Researcher: The target is a DUF507 family protein from Actinomycetota, and the binder is a nanobody. Residues are numbered sequentially along each chain.
Target sequence: MVDEIEEFVRRGKLWNKDDLNELIGRLEAEAEATDDPIPHQLSAPLRALLVRMRIGDVPNRLASDVEGIVYPRLWKVMEAARDGLPDAELRTRIEVFNRRLSRTFAQER
Starting nanobody, the first reference: EVQLVESGGGLVQAGGSLRLSCVASGIIDSSSIMAWYRQPPGNERDWVATIASGRQFYADSVKGRFTVSRDNAKNTLYLQMNSLEPEDTATYYCWDDDRKIWGQGTLVTVSS

Backbone model:
């Protein structure tokens, strides 16, 4: 989870569907291989975003705001995992990520 | 109760530079996510830059020209704006993403 997130954020290509799909796939594979729900809790909101990208449901005016949520919030999740913080803190940061992302699209409607 | 107060805005010629400051009335945690947004005249508020711990993130339109930083000892967030263009004309707002509070804004006008 740590290396995958760090690499994704460093590349800065959120709107590349293949890069986002690769991150999602690695998180889902980790959750399955380790029987740990936390990587899947993160991949779920990312998969919802990928679906929106594939069907063209990301308004251009929101693109910058979505980047301003995704990159810093992924970085905070990676820091928690890298620094060995409790799972509860990891889950909290993922929940904040999901809420911020969902709210941004809800406000557009 | 924390309040954010922006300053440093003004009139500048294209190609010029400005440094914006955002002073918090309370303690800003070094782990807090702080950001700059801007609202061009007659338009919606747009994300500009974010600092999360020691990592900075930028909108594509300002990459390489703007730098966000903070001084935790002074409870101050900065935005260094270089190579300013008329399209950068906006009211710039400081945002504390964890507390969900805005500053009052500081106007930047870039003349051609």
């Amino acid at each position: 989870m740590v290396d995958e997130i760090e690499e994704f954020v460093r590349r800065g290509k959120l709107w590349n569907k293949d890069d986002l799909n690769e991150l999602i796939g690695r998180l889902e594979a980790e959750a399955e291989a380790t029987d740990d729900p936390i990587p899947h809790q993160l991949s779920a909101p990312l998969r919802a975003l990928l679906v929106r990208m594939r069907i063209g449901d990301v308004p251009n005016r929101l693109a910058s705001d979505v980047e301003g949520i995704v990159y810093p919030r992924l970085w905070k999740v990676m820091e928690a995992a890298r620094d060995g913080l409790p799972d509860a803190e990891l889950r909290t940061r993922i929940e904040v990520f999901n809420r911020r992302l969902s709210r941004t699209f809800a406000q557009e409607r | 109760e924390v309040q954010l107060v922006e300053s440093g805005g003004g009139l500048v010629q294209a190609g010029g530079s400005l440094r914006l400051s955002c002073v918090a009335s309370g303690i800003i945690d070094s782990s807090s996510i702080m950001a700059w947004y801007r609202q061009p005249p007659g338009n919606e508020r747009d994300w500009v830059a974010t600092i999360a711990s020691g990592r900075q993130f930028y909108a594509d339109s300002v990459k390489g020209r703007f730098t966000v930083s903070r001084d935790n000892a002074k409870n101050t967030l900065y935005l260094q704006m270089n190579s300013l263009e008329p399209e950068d004309t906006a009211t710039y707002y400081c945002w504390d993403d964890d507390r969900k509070i805005w500053g009052q804004g500081t106007l930047v006008t870039v003349s051609s």
Nothing here has been measured in a lab: the structures are computed models, and each effect is called from how well a structure prediction model rates the interface. First, how would p.Ser53Asn/p.Asp97Arg, in the binder's CDR2 and CDR3, change the interaction with the target?

Modeller: It is predicted to weaken it greatly, so the reference stays. In the reference, binder Ser53 hydrogen-bonds to target Glu79, and binder Asp97 forms salt bridges with target Arg73 and Arg100. The mutant has no reliable predicted placement, so its new contacts can't be read. Arg97 would bring positive charge towards two arginines, a likely problem, but the two mutations aren't separated.

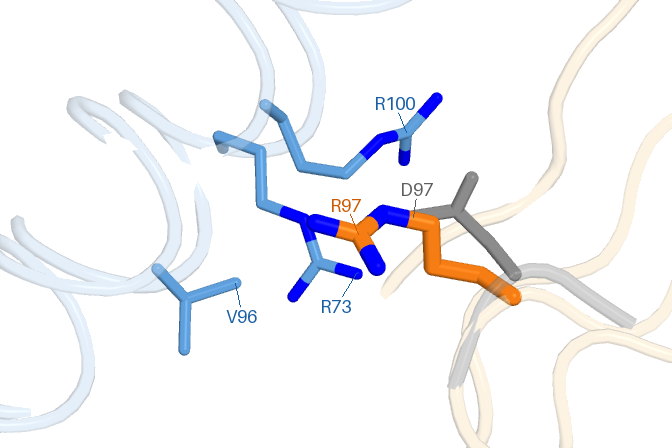
p.Asp97Arg laid onto the earlier design's pose, with the old side chain in gray, the new one in orange and target Arg73, Val96 and Arg100 in blue. Each close-up shows one of several predicted models, with close polar atoms joined by dashes; the text goes by what most predictions agree on, which may be fewer bonds.

Researcher: Is p.Thr50Leu/p.Lys100Leu, in CDR2 and CDR3, a gain-of-affinity substitution?

Modeller: No, it is predicted to reduce affinity, and the reference is kept. Thr50 rests against target Pro72, while Lys100 makes only slight contact with target Arg100. The mutant's pose is too uncertain to show what either leucine does. Losing a lysine near an arginine should ease repulsion, so charge offers no obvious explanation, and the contacts leave the result open.

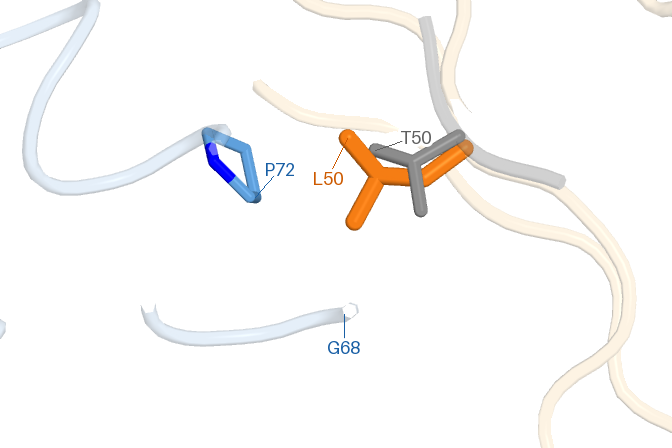
p.Thr50Leu, with target Gly68 and Pro72.

Researcher: Is binding to the target diminished in the p.Arg55Met/p.Phe57Trp variant? Both positions are in CDR2.

Modeller: No; it is predicted to be enhanced, and both mutations enter the reference. Met55 still packs against target Trp75, as Arg55 did. Trp57 keeps Phe57's neighbours: target Val9, Tyr71, Pro72 and Trp75. The contact partners don't change, so the gain may come from a larger aromatic surface at 57, an uncharged side chain at 55, or both.

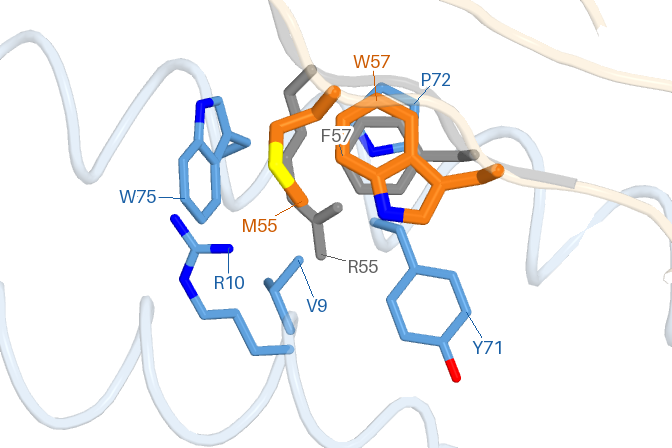
p.Arg55Met/p.Phe57Trp, with target Val9, Arg10, Tyr71, Pro72 and Trp75.

Researcher: Does p.Thr50Ile, on its own, strengthen the binding of the binder to the target?

Modeller: No, binding is expected to get weaker, so Thr50 stays. Ile50 keeps the contact with target Pro72 and adds one with Gly68. Elsewhere, though, binder Glu44 loses its salt bridge with target Arg61, and binder Trp47 trades its backbone hydrogen bond to Asp65 for hydrogen bonds to Ser64. The bulkier isoleucine may cost more in its surroundings than it gains locally.

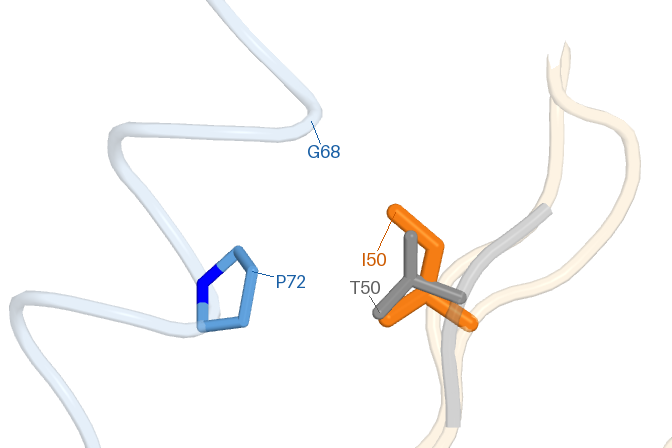
p.Thr50Ile, with target Gly68 and Pro72.

Researcher: How would p.Ala52Val/p.Gly54Asp, also in CDR2, change the interaction with the target?

Modeller: It is predicted to strengthen it, and both mutations are carried forward. Ala52 has no steady target contact; Val52 lightly touches target Pro72, Trp75 and Lys76. Position 54 has no steady contact before or after. Binder Lys100 now lies near target Arg73 and Arg100, which should be unfavourable. Val52's added hydrophobic surface is a plausible source of the gain, but Asp54's share is unknown.

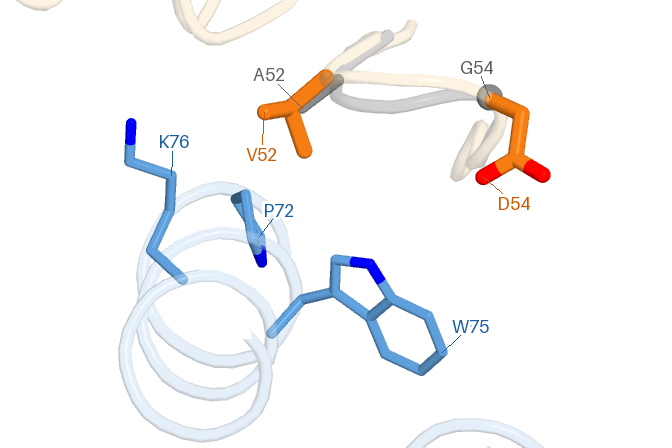
p.Ala52Val/p.Gly54Asp, with target Pro72, Trp75 and Lys76.

Researcher: Is p.Thr50Tyr/p.Asp98Tyr, in CDR2 and CDR3, a gain-of-affinity substitution?

Modeller: No, the model predicts a large loss of affinity, and the reference is unchanged. Thr50 packs on target Pro72, and Asp98 forms a salt bridge with target Arg73. The mutant can't be placed with confidence, so neither tyrosine's contacts are known. Tyrosine cannot replace aspartate's negative charge beside Arg73, which may contribute, though the bulk at position 50 could matter too.

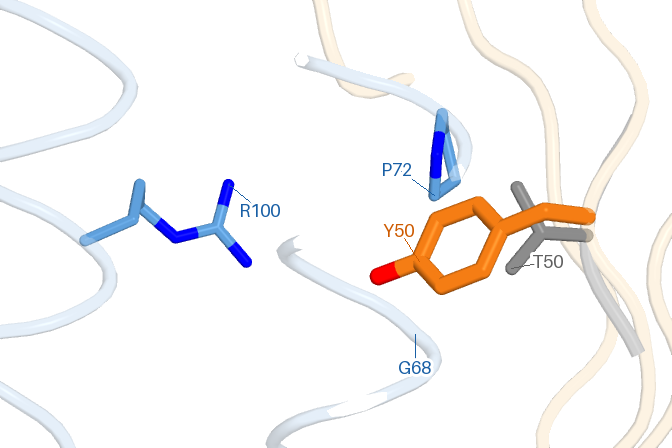
p.Thr50Tyr, with target Gly68, Pro72 and Arg100.

Researcher: Is binding to the target diminished in the p.Ser31Ala/p.Ala59Tyr variant, which alters CDR1 and CDR2?

Modeller: Yes, it is predicted to be much diminished, so neither mutation is kept. Ala31 preserves the hydrogen bond to target Lys76, because that bond comes from the binder's backbone. Tyr59 packs on target Ser64, where Ala59 only brushed it. Meanwhile, binder Trp47 loses its backbone hydrogen bond to Asp65. The larger residue at 59 may disturb that neighbouring contact, but the pair leaves the cause unsettled.

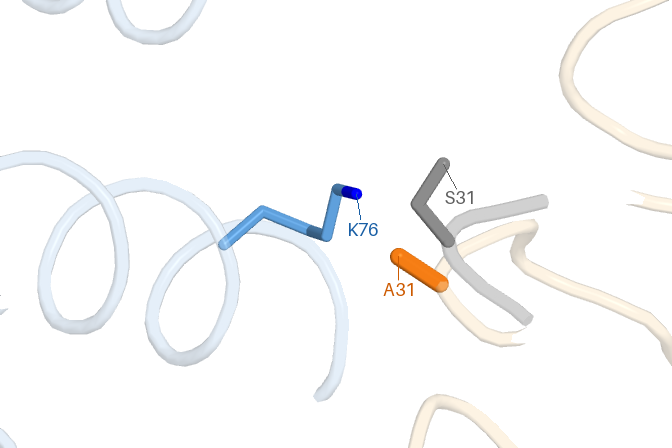
p.Ser31Ala, with target Lys76.

Researcher: Does p.Ile33Val, in CDR1, strengthen the binding of the binder to the target?

Modeller: Yes, it is predicted to strengthen binding greatly, and Val33 joins the reference. Ile33 packs on target Pro72, Arg73 and Lys76; Val33 keeps the last two and gives up Pro72. Binder Asp97 also gains a backbone hydrogen bond to Arg73. The smaller side chain may let CDR3 settle better against the target, even with one contact fewer at position 33 itself.

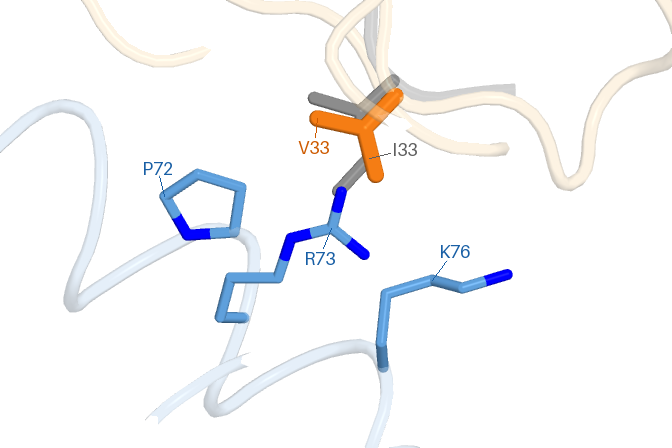
p.Ile33Val, with target Pro72, Arg73 and Lys76.

Researcher: How would p.Asp98Asn, a single mutation in CDR3, change the interaction with the target?

Modeller: It is predicted to weaken it severely, so Asp98 remains. The salt bridge with target Arg73 shrinks to a slight touch by Asn98. Binder Val33 also loses Arg73, Val52 loses Lys76, and Asp97 loses its backbone hydrogen bond to Arg73. Asparagine is close to aspartate in size but neutral, so the missing negative charge is the likeliest reason.

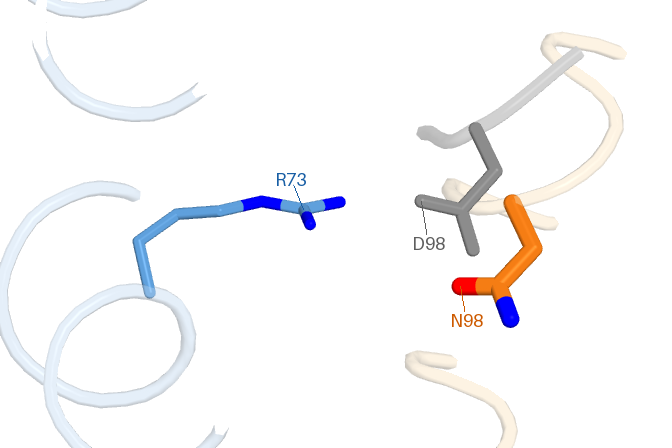
p.Asp98Asn, with target Arg73.

Researcher: Is p.Asp98Arg a gain-of-affinity substitution?

Modeller: No, affinity is predicted to fall sharply, and the reference holds. Asp98's salt bridge with target Arg73 is the contact at stake. No trustworthy pose emerges for the mutant, so where Arg98 points is unknown. Putting a positive charge where a negative one faced an arginine probably creates repulsion.

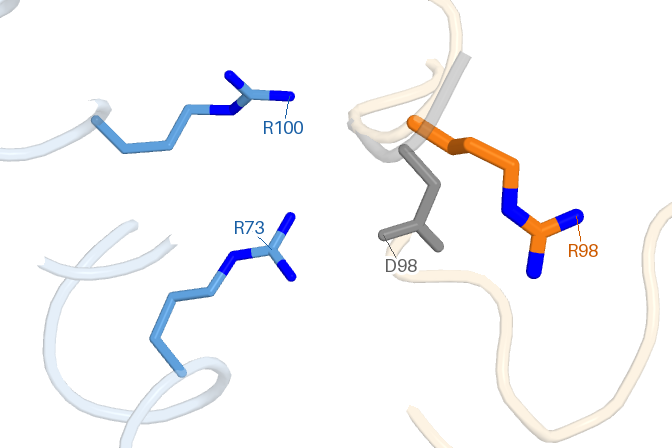
p.Asp98Arg, with target Arg73 and Arg100.

Researcher: Is binding to the target diminished in the p.Asp98Leu/p.Lys100His variant, with both mutations in CDR3?

Modeller: Yes, a large drop is predicted, and the reference is retained. Leu98 has no steady target contact in place of the salt bridge with Arg73. His100 has none either, though Lys100 only grazed target Arg103. Contacts from binder Val33 to Arg73, Trp47 to Asp65 and Val52 to Lys76 also disappear. Loss of charge at 98 is a reasonable suspect, with His100's effect unseparated.

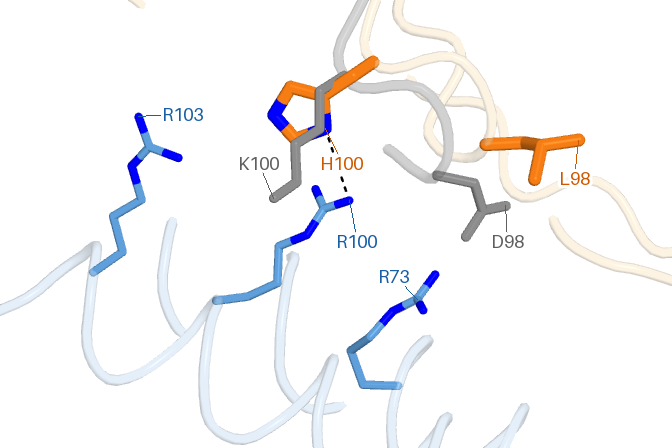
p.Asp98Leu/p.Lys100His, with target Arg73, Arg100 and Arg103.

Researcher: Does p.Thr50Asn/p.Ser53Phe, in CDR2, strengthen the binding of the binder to the target?

Modeller: No, binding is predicted to get much weaker, so both original residues stay. Thr50 packs on target Pro72, and Ser53 hydrogen-bonds to target Glu79. The modelled placement is unreliable, hiding any replacement contacts. Phenylalanine has no side-chain group to hydrogen-bond with Glu79, which may hurt, but Asn50 changes at the same time.

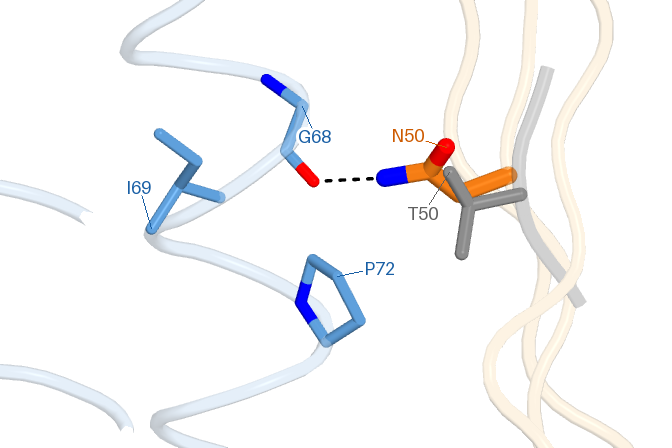
p.Thr50Asn, with target Gly68, Ile69 and Pro72.

Researcher: How would p.Ser31Gln, in CDR1, change the interaction with the target?

Modeller: It likely wouldn't change it, according to the prediction, and Ser31 is kept. The backbone hydrogen bond to target Lys76 persists, and Gln31's side chain adds another to the same lysine. That extra polar contact appears to bring little net benefit.

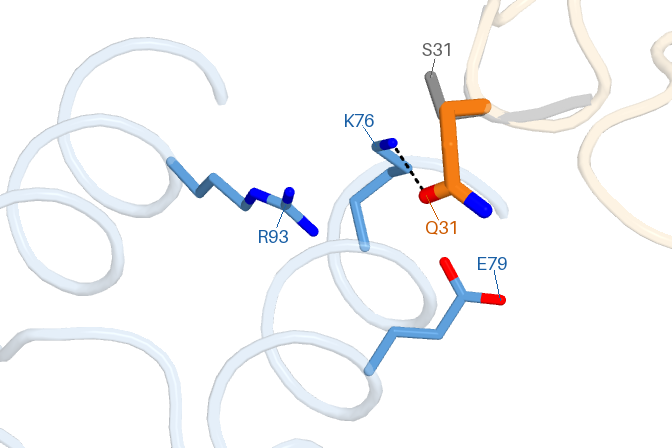
p.Ser31Gln, with target Lys76, Glu79 and Arg93.

Researcher: Is p.Met55Leu/p.Asp98Glu, in CDR2 and CDR3, a gain-of-affinity substitution?

Modeller: No, it is predicted to reduce affinity greatly, and the reference stands. Leu55 keeps target Trp75 and adds Arg10; Glu98 keeps the salt bridge with Arg73. Around them, binder Val33 swaps Arg73 for Pro72, Val52 swaps Lys76 for Trp75, and Trp47 loses Asp65, while Ser53 gains Trp75. Glutamate's extra length may shift the surrounding fit, but the contacts don't show which mutation is responsible.

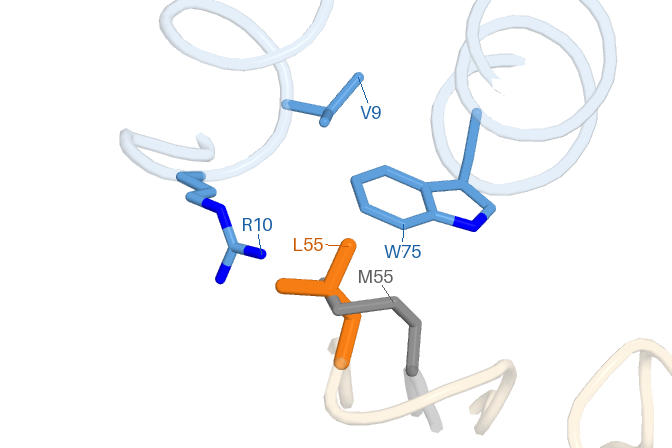
p.Met55Leu, with target Val9, Arg10 and Trp75.

Researcher: Is binding to the target diminished in the p.Trp57Tyr variant, a single mutation in CDR2?

Modeller: Yes, it is predicted to be strongly diminished, so Trp57 stays. Trp57 packs on target Val9, Tyr71, Pro72 and Trp75. The mutant's pose is not dependable enough to say which of these Tyr57 keeps. Tyrosine is aromatic but smaller and more polar, so it probably fills this largely hydrophobic site less well.

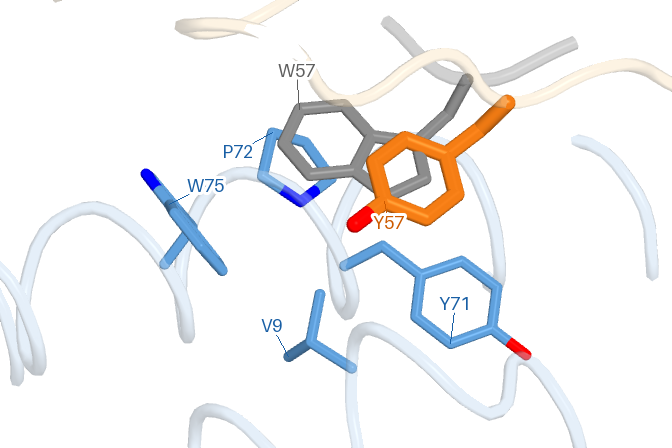
p.Trp57Tyr, with target Val9, Tyr71, Pro72 and Trp75.

Researcher: Does p.Trp57Phe/p.Ala59Tyr, in CDR2, strengthen the binding of the binder to the target?

Modeller: No, binding is predicted to get weaker, and the reference is unchanged. Phe57 holds on to target Val9, Tyr71 and Pro72 but loses Trp75. Tyr59 packs on Ser64, and binder Val33 picks up Pro72. Binder Asp60 also moves away from the like charge of target Glu67. The smaller ring at 57 may account for some of the loss, but Tyr59 could contribute.

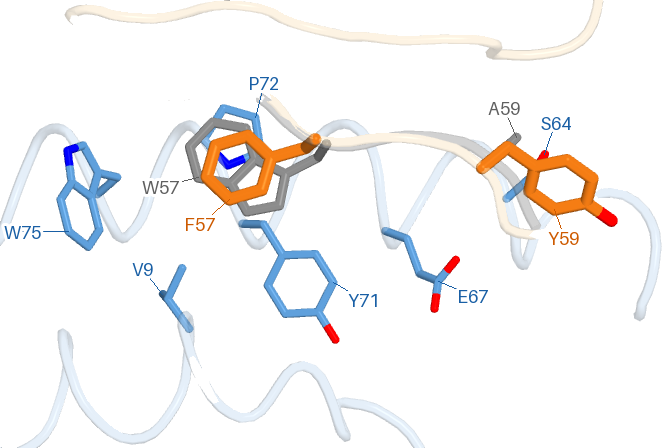
p.Trp57Phe/p.Ala59Tyr, with target Val9, Ser64, Glu67, Tyr71, Pro72 and Trp75.

Researcher: How would p.Ser53Asp/p.Asp98Gly, in CDR2 and CDR3, change the interaction with the target?

Modeller: It is predicted to weaken it markedly, so neither mutation is adopted. Asp53 hydrogen-bonds to target Trp75 instead of Glu79, and its negative charge sits near that glutamate. Gly98 has no steady contact, so the salt bridge with Arg73 is gone. Unfavourable charge at 53 and missing charge at 98 both fit the result, and their shares can't be divided.

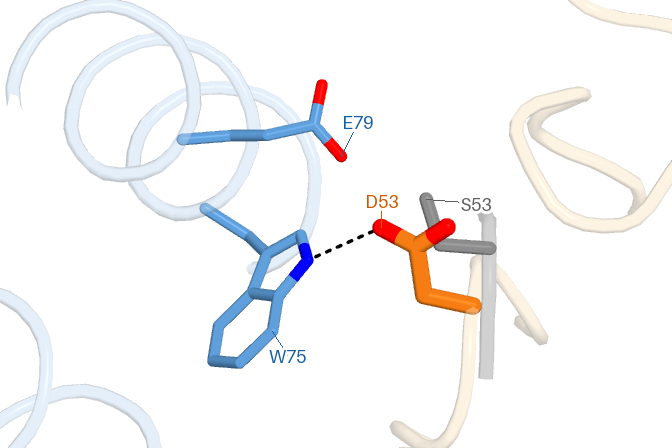
p.Ser53Asp, with target Trp75 and Glu79.

Researcher: Which design is the overall best, then?

Modeller: The reference carrying p.Ile33Val/p.Ala52Val/p.Gly54Asp/p.Arg55Met/p.Phe57Trp. It is predicted to bind far better than the starting nanobody, with a confidently modelled interface, though whether it really binds is unknown.
Final nanobody: EVQLVESGGGLVQAGGSLRLSCVASGIIDSSSVMAWYRQPPGNERDWVATIVSDMQWYADSVKGRFTVSRDNAKNTLYLQMNSLEPEDTATYYCWDDDRKIWGQGTLVTVSS

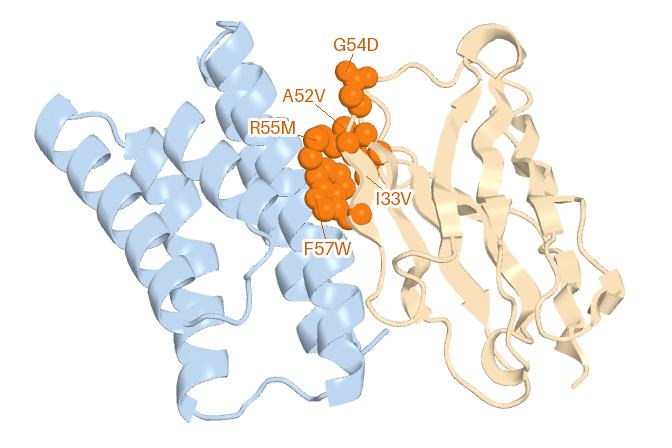
The whole final complex, with the target in pale blue, the binder in pale orange and the side chains that differ from the start as orange spheres.

Researcher: What does this target want from a binder?

Modeller: The predictions favor a hydrophobic CDR2 beside a negatively charged CDR3, both set against target helices. Trp57 is central: it covers Val9, Tyr71, Pro72 and Trp75, and tyrosine alone there is predicted to be much worse. Phenylalanine also falls short, though only tested alongside Tyr59. Met55 and Val52 add nonpolar contact nearby, but each arrived with a partner mutation, so their separate value is uncertain.

In CDR3, the acids answer the target's arginines. Asp98 pairs with Arg73, and neutral asparagine or positive arginine is predicted to be far worse. Glutamate keeps the charge, yet its paired mutant also does badly, so charge alone may not be enough. Asp97 meets Arg73 and Arg100; reversing its charge looks risky, though that was tried only in a pair.

Modest size seems to suit positions 33 and 50. Valine is strongly favored over isoleucine at 33, and isoleucine alone is unfavorable at 50, where Thr50 meets Pro72. At 53, a small, neutral, polar serine reaches Glu79; every replacement tried does worse, but always with a second mutation. Position 31 looks tolerant of glutamine, since its backbone makes the lasting bond to Lys76.

So the predictions favor keeping the broad aromatic at 57 and the aspartates at 97 and 98, and avoiding positive charge near Arg73 and Arg100, negative charge near Glu79, and added bulk at 50. Tyrosine at 59 also merits caution, as both mutants containing it are predicted to be weaker.